The target, an archaeal DUF424 family protein: MEGKILVKVHESNRRVIAICDPELLGKKFVDGQFQLDMNPLFYGGEEMSAEELGKLIKSLERAYPSYNIVGKKSIDLCLKNDLISKEGIGKISGIPHAMVF

The starting binder, a nanobody: QVQLVESGGGLVQPGGSLRLSCAASGFLYDFIYMGWYRQAPGKQRELVARFVRMTIIYYADSVKGRFTISGDNAKNTVYLQMNSLKPEDTAVYYCNAVKKLSRGSSEEEEYWGQGTQVTVSS

Predicted structure:
Amino acid sequence: MEGKILVKVHESNRRVIAICDPELLGKKFVDGQFQLDMNPLFYGGEEMSAEELGKLIKSLERAYPSYNIVGKKSIDLCLKNDLISKEGIGKISGIPHAMVF
Amino acid sequence: QVQLVESGGGLVQPGGSLRLSCAASGFLYDFIYMGWYRQAPGKQRELVARFVRMTIIYYADSVKGRFTISGDNAKNTVYLQMNSLKPEDTAVYYCNAVKKLSRGSSEEEEYWGQGTQVTVSS
């Protein structure tokens, strides 16, 4: 399976980077009182390889953007790039997610 | 400084519906939390529904299945669709948002709207 993920850069007063596994896009997951909503307008970015993501993370490092990361592949890649730690990973319906502020 | 402006409250009969709006003066994805609380006379303010980073949604048990929170990121607006309203839902509804002061900070800024009255009576 190709390791491509979706990445969208949102520009405003502060840059927000949405990262997700492609297969999650547009889906909703319910887990008790919680729901995970993979809004295509936010997460529907461009495909990136692991190498491209690593370069993007490094290039934005000094800008201190925030990140919203959902899915096993996306989380694993962000762990490899030291963007997140295992302690910062939550799950909803078995789907891992993390946020960097 | 973030400003939150609610609208859409009113008087409805039991079983009716209302849609509340909260317009924010900032990008919704900058907030850690964005959502709705309510306070009935003589009671403590309680969480009704909330976004975490506009991706994860939480509902109080008392409203799950009847209320739906949603957002329009282009308009920086969050909505609360309230269906099958009951007299117990009568309260002032407040929009609430929380954001980090800066990256790496433990300090948070919390913002509240002025409130909008919802009254459910026969």
């Amino acid at each position: 399976m190709e390791g491509k993920i979706l990445v969208k850069v949102h520009e405003s007063n502060r840059r927000v980077i949405a990262i997700c596994d492609p297969e999650l896009l547009g889906k909703k997951f319910v887990d008790g009182q919680f729901q995970l909503d993979m809004n295509p307008l936010f997460y529907g970015g461009e495909e990136m390889s692991a190498e491209e993501l690593g370069k993007l993370i490094k290039s934005l490092e000094r800008a201190y953007p925030s990140y919203n990361i959902v899915g096993k592949k996306s989380i694993d890649l962000c762990l490899k790039n030291d963007l997140i730690s295992k302690e910062g990973i939550g799950k909803i319906s078995g789907i891992p997610h993390a946020m960097v502020f | 400084q973030v400003q939150l402006v609610e609208s859409g409250g009113g008087l409805v009969q039991p079983g009716g519906s209302l849609r509340l709006s909260c317009a924010a003066s900032g990008f919704l994805y900058d907030f850690i939390y964005m959502g709705w609380y309510r306070q009935a006379p003589g009671k403590q303010r309680e969480l009704v529904a909330r976004f975490v980073r506009m991706t994860i949604i939480y509902y109080a048990d008392s409203v799950k299945g009847r209320f739906t929170i949603s957002g329009d990121n282009a308009k920086n607006t969050v909505y609360l669709q309230m269906n099958s309203l009951k007299p117990e839902d009568t309260a002032v509804y407040y929009c609430n948002a929380v954001k980090k002061l800066s990256r790496g900070s433990s300090e948070e800024e919390e913002y509240w709207g002025q409130g909008t009255q919802v009254t459910v009576s026969s």

Residues are numbered sequentially along each chain, not by an antibody scheme. The binder's CDR2 pairs its backbone with the target strand running from Gln33 to Asp37 and covers target Ile92, His97, Met99 and Phe101. CDR1 meets target His10, Ser12 and Phe42, while CDR3 lies by target Arg14, Tyr64 and Phe101. All structures and binding effects here are computed rather than measured, so they may be mistaken. Each variant is made from the running best and compared with it.

What does F27Y+I57V+Y58E do to the starting design?

Prediction: It ranks far lower. Binder Tyr58 hydrogen-bonds to target Gln33 and rests against Gln33 and Phe34, whereas glutamate keeps only Phe34. Binder Tyr27 loses target His10, Val57 preserves the backbone pairing, and binder Arg53 lets go of target Asn68. Losing the ring at 58 may matter, but no change is isolated.

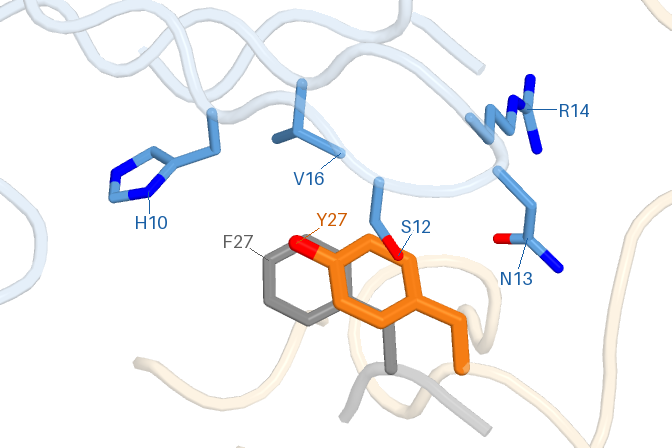
F27Y near target His10 and Ser12, with the old side chain gray, the new one orange and target residues blue. In every panel, a dashed line is a polar contact in that particular model; a bond that most other predictions lack is treated as absent in the text.

How does R53M+L101P+S102Y fare?

Prediction: It is expected to enhance affinity and becomes the running best. Binder Met53 gives up arginine's hydrogen bonds to target Ser66 and Asn68 but still lies against Asn68, Met99 and Phe101, a largely nonpolar patch that plausibly suits an uncharged chain. Binder Thr55 gains target Phe42 and a hydrogen bond to Asn68. Binder positions 101 and 102 make no lasting contact before or after.

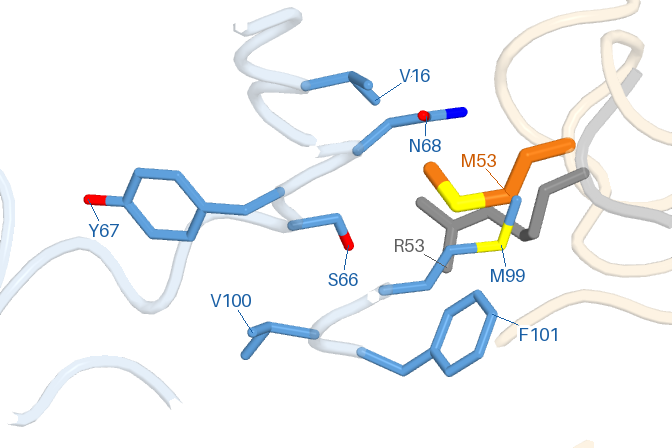
R53M beside target Ser66, Asn68, Met99 and Phe101.

What follows from F31W+V52L+Y59Q?

Prediction: The ranking hardly moves, and the running best stays. Binder Leu52 touches target Met99 as valine does, and Trp31 stays off the target. Binder Gln59 loses tyrosine's contact with target Gln35 but keeps its main-chain bonds to Gln33, which need no particular side chain.

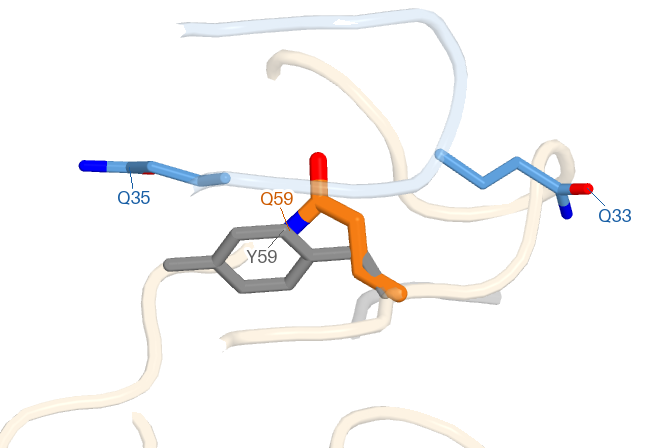
Y59Q with target Gln33 and Gln35.

Where does F31Y+I32L+M53Y rank?

Prediction: It ranks about level and is not kept. Binder Tyr53 still covers target Met99 and Phe101, suggesting that the patch accepts a ring too. Binder Leu32 only grazes Phe101, where isoleucine sits firmly, and Tyr31 makes no persistent contact.

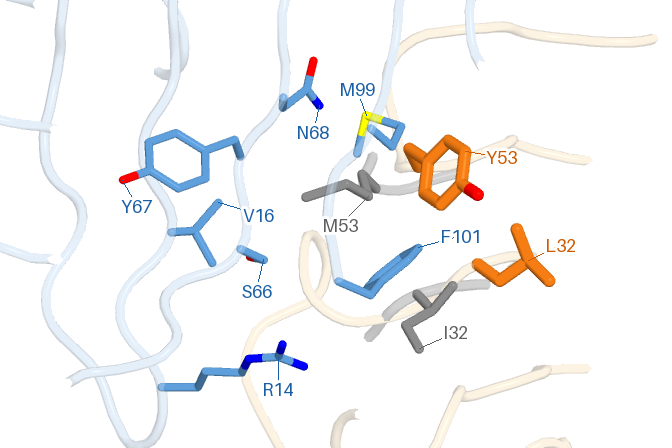
M53Y+I32L near target Asn68, Met99 and Phe101.

What is the effect of Y29W+T55E+Y59T?

Prediction: Predicted affinity decreases sharply. Binder Glu55 keeps the backbone pairing with target Asp37 but loses threonine's hydrogen bonds to Tyr43 and Asn68. A carboxylate among aromatic rings and near an aspartate is probably a poor substitute for a small hydroxyl. Binder Trp29 retains target Phe42, while Thr59 loses target Gln35.

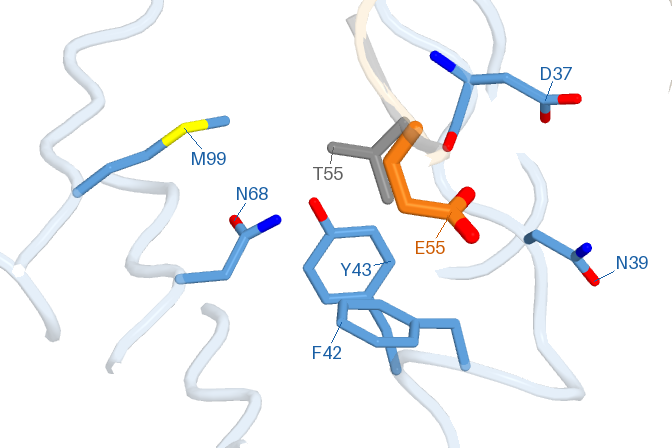
T55E among target Asp37, Phe42, Tyr43 and Asn68.

How does the complex respond to I32E+M53P+Y59M?

Prediction: These changes are predicted to destabilize it greatly. Binder Pro53 abandons methionine's contacts with target Asn68, Met99 and Phe101, and binder Glu32 sets a charge against the Phe101 ring. Both plausibly leave this patch poorly covered. Binder Met59 keeps its backbone pairing with target Gln33.

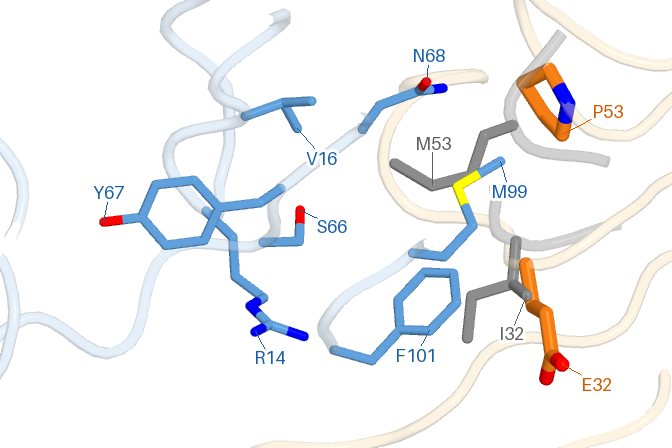
M53P+I32E by target Asn68, Met99 and Phe101.

What happens with T55G+I56W+K99S?

Prediction: The variant ranks worse. Binder Gly55 only brushes the target, losing threonine's bonds to Asp37, Tyr43 and Asn68. Binder Trp56 keeps isoleucine's partners and adds target Leu36, while binder position 99 has little contact either way. The loss at 55 may outweigh the extra packing.

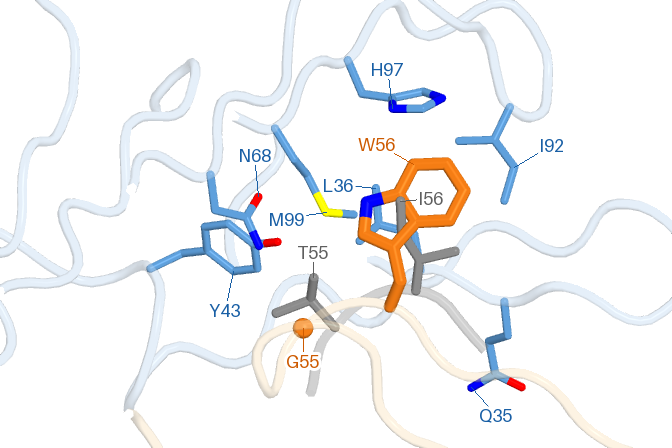
I56W+T55G with target Leu36, Tyr43, Ile92 and His97.

How does F27L+D30R+F31Q compare with the running best?

Prediction: It is expected to reduce affinity. The binder shifts, and its Leu27 loses target Ser12. Binder Arg30 trades bonds to target Ser12 and Arg14 for bonds to Ser66 and Phe101, but its positive charge near Arg14 may be repelled. Binder Gln31 only skims Phe101, and binder Tyr29 and Thr55 both leave target Phe42.

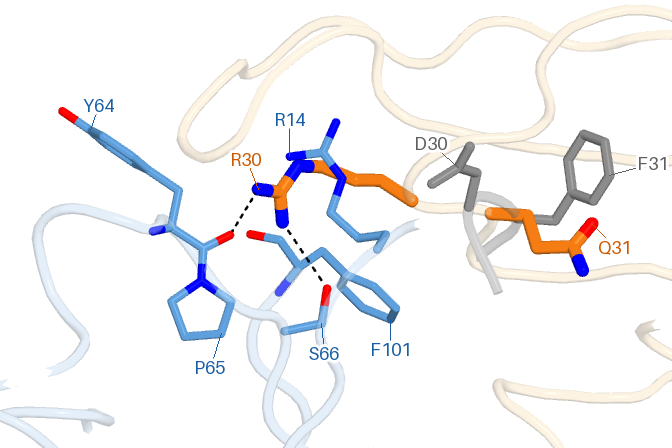
D30R+F31Q near target Arg14, Ser66 and Phe101, with the old binder laid onto the new pose.

What does D30N do alone?

Prediction: Predicted affinity increases, making this the running best. Binder Asn30 keeps the hydrogen bond to target Ser12. Aspartate bonds to target Arg14 through its own backbone, whereas asparagine uses its side chain to reach the backbone of Arg14. An amide can donate a hydrogen bond where a carboxylate cannot, which may explain the gain.

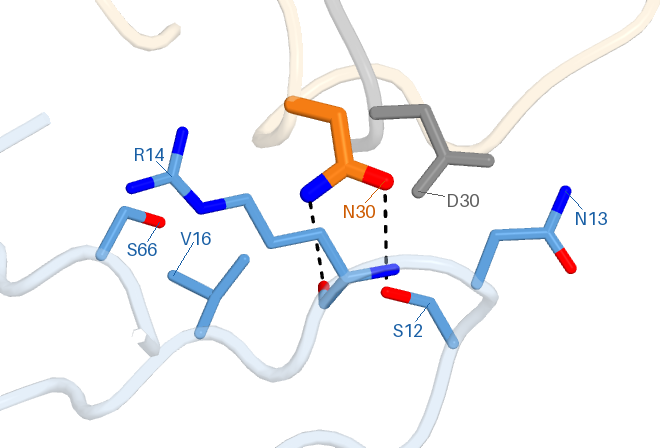
D30N beside target Ser12, Asn13 and Arg14.

Where does Y29T+M34L+V52F land?

Prediction: It ranks lower. Binder Tyr29 leans on target Val16 and Phe42, which the shorter threonine scarcely reaches. Binder Phe52 here lacks valine's contact with target Met99, and position 34 stays outside the interface. The bond from binder Asn30 to target Arg14 also disappears, so a loosened CDR1 is one possible cause.

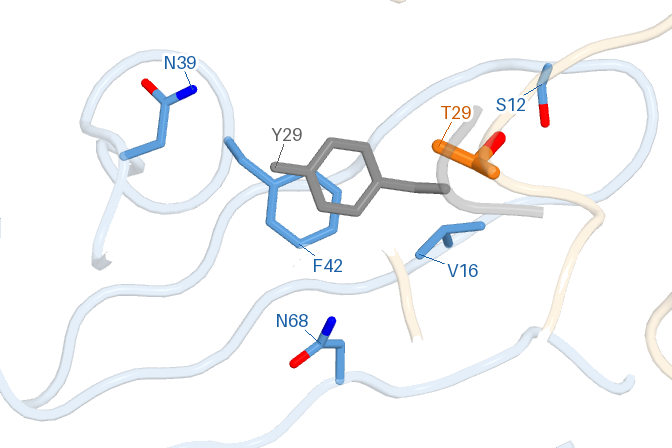
Y29T near target Ser12, Val16 and Phe42.

And V52F by itself?

Prediction: Predicted affinity is essentially unchanged, so the running best stands. Binder Phe52 now touches target Met99 and adds Phe101, without evident benefit. This suggests that V52F alone does not account for the preceding decline.

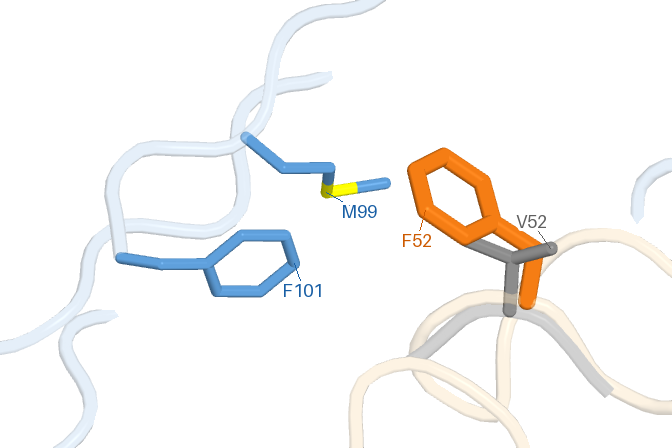
V52F with target Met99 and Phe101.

What comes of Y58P?

Prediction: It ranks far worse. Binder Pro58 still meets target Phe34 but loses tyrosine's packing and hydrogen bond with Gln33, just as glutamate does. Proline may also strain the paired strand. As a lone change, it shows how sensitive the model is to this position.

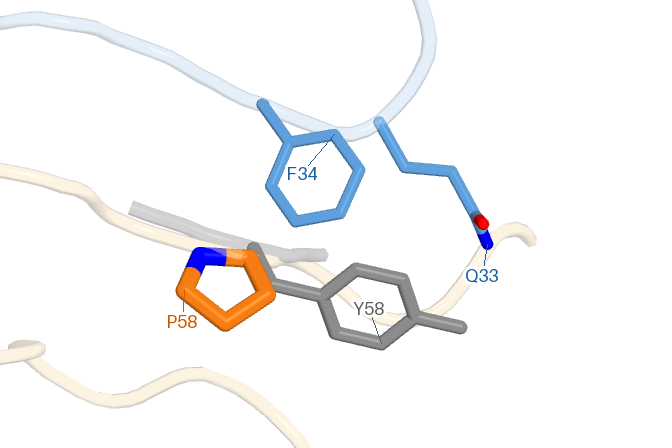
Y58P beside target Gln33 and Phe34.

What if Y102S restores the original serine?

Prediction: The rank is much the same, and tyrosine stays. Binder Tyr102 has no stable target partner, and serine merely brushes target Arg14. The earlier gain from R53M+L101P+S102Y therefore probably comes from one or both of its other changes.

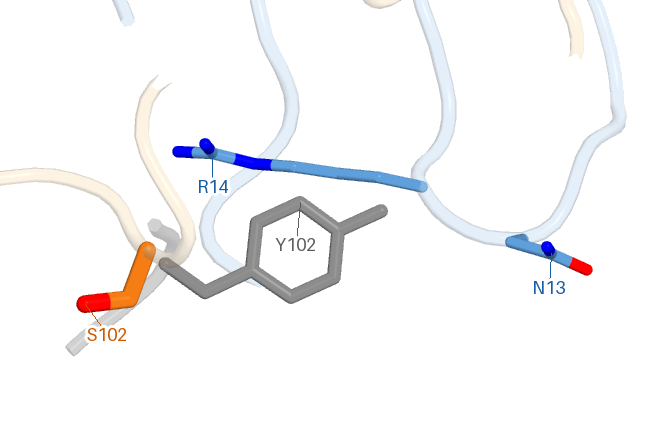
Y102S near target Asn13 and Arg14.

How does S106T perform?

Prediction: No real effect on affinity is expected, and the change is dropped. Neither serine nor threonine at this binder CDR3 position holds a contact with the target.

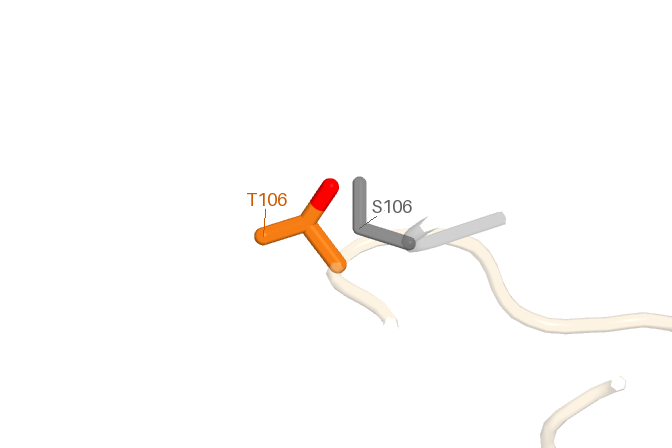
S106T, with no target residue close enough to be drawn.

What does F27L do on its own?

Prediction: It is predicted to destabilize the complex. Binder Phe27 spans target His10, Ser12 and Val16, while leucine reaches only Ser12. Being hydrophobic is apparently not enough here, and the breadth of the ring seems to count.

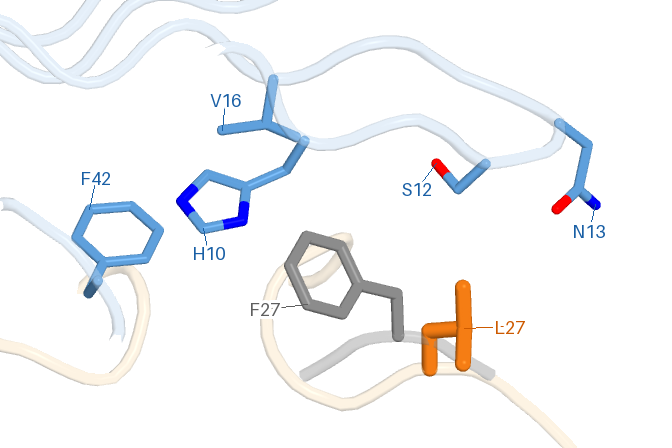
F27L by target His10, Ser12 and Val16.

How does M34L+V52F+E109Y turn out?

Prediction: It ranks higher and becomes the running best. Binder Phe52 adds target Phe101 to Met99, while Leu34 and Tyr109 make no sustained contact. Elsewhere, the backbones of binder Lys100 and Pro101 gain hydrogen bonds to target Arg14, and binder Thr55 reaches Met99. Since V52F alone is neutral, the other changes may help indirectly by positioning the loops, though neither is isolated.

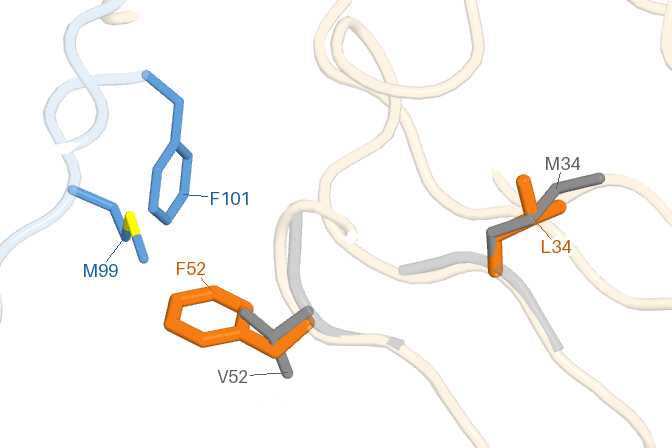
V52F+M34L with target Met99 and Phe101.

What results from F52I+I56T+Y58N?

Prediction: A large decrease in affinity is expected. Binder Ile52 loses target Phe101, and binder Thr56 keeps target Ile92 but exchanges His97 for Phe34. Binder Asn58 retains Phe34 while losing target Gln33. That matches the other replacements of Tyr58, although all three smaller side chains may contribute.

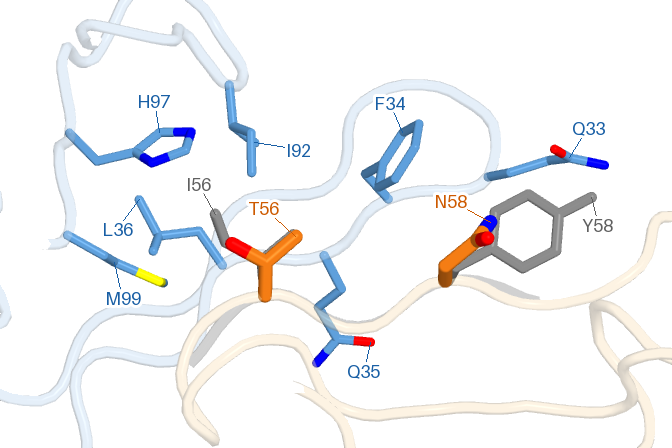
I56T+Y58N among target Gln33, Phe34, Ile92 and His97.

The best design overall carries D30N+M34L+V52F+R53M+L101P+S102Y+E109Y. It ranks far better than the start, and its interface is predicted with confidence.

Its sequence: QVQLVESGGGLVQPGGSLRLSCAASGFLYNFIYLGWYRQAPGKQRELVARFFMMTIIYYADSVKGRFTISGDNAKNTVYLQMNSLKPEDTAVYYCNAVKKPYRGSSEEYEYWGQGTQVTVSS

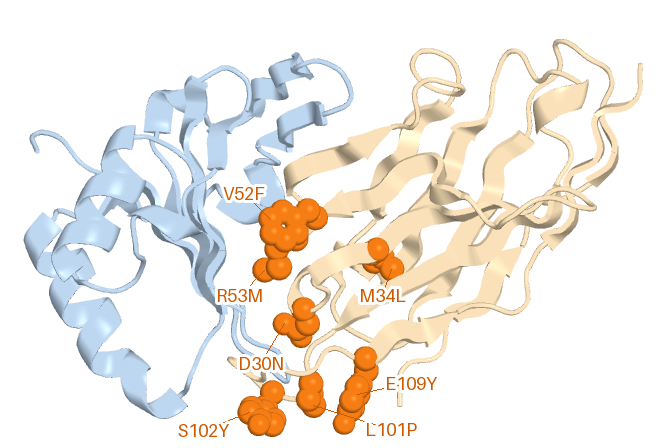
The whole final complex, with the target pale blue, the binder pale orange and side chains that differ from the start as orange spheres.

Against this target, the predictions favor a CDR2 whose backbone at positions 55, 57 and 59 pairs with target Asp37, Gln35 and Gln33. Along that strand they favor binder Tyr58, with its ring on target Gln33 and Phe34, and binder Thr55, whose small hydroxyl bonds to target Tyr43 and Asn68. Hydrophobic side chains at binder positions 32, 52, 53 and 56 cover target Ile92, His97, Met99 and Phe101, with some freedom of size at 52 and 53.

In CDR1, the preferred residues are Phe27 over target His10, Ser12 and Val16, an aromatic at 29 against target Phe42, and Asn30 bonding to target Ser12 and the Arg14 backbone. Binder positions 102 and 106 appear indifferent to the swaps tried.

The predictions argue against replacing binder Tyr58 or shrinking Phe27. Less certainly, because these changes come only in combinations, they also disfavor glutamate at binder position 32 or 55, proline at 53, glycine at 55, threonine at 29, and arginine at 30 beside target Arg14.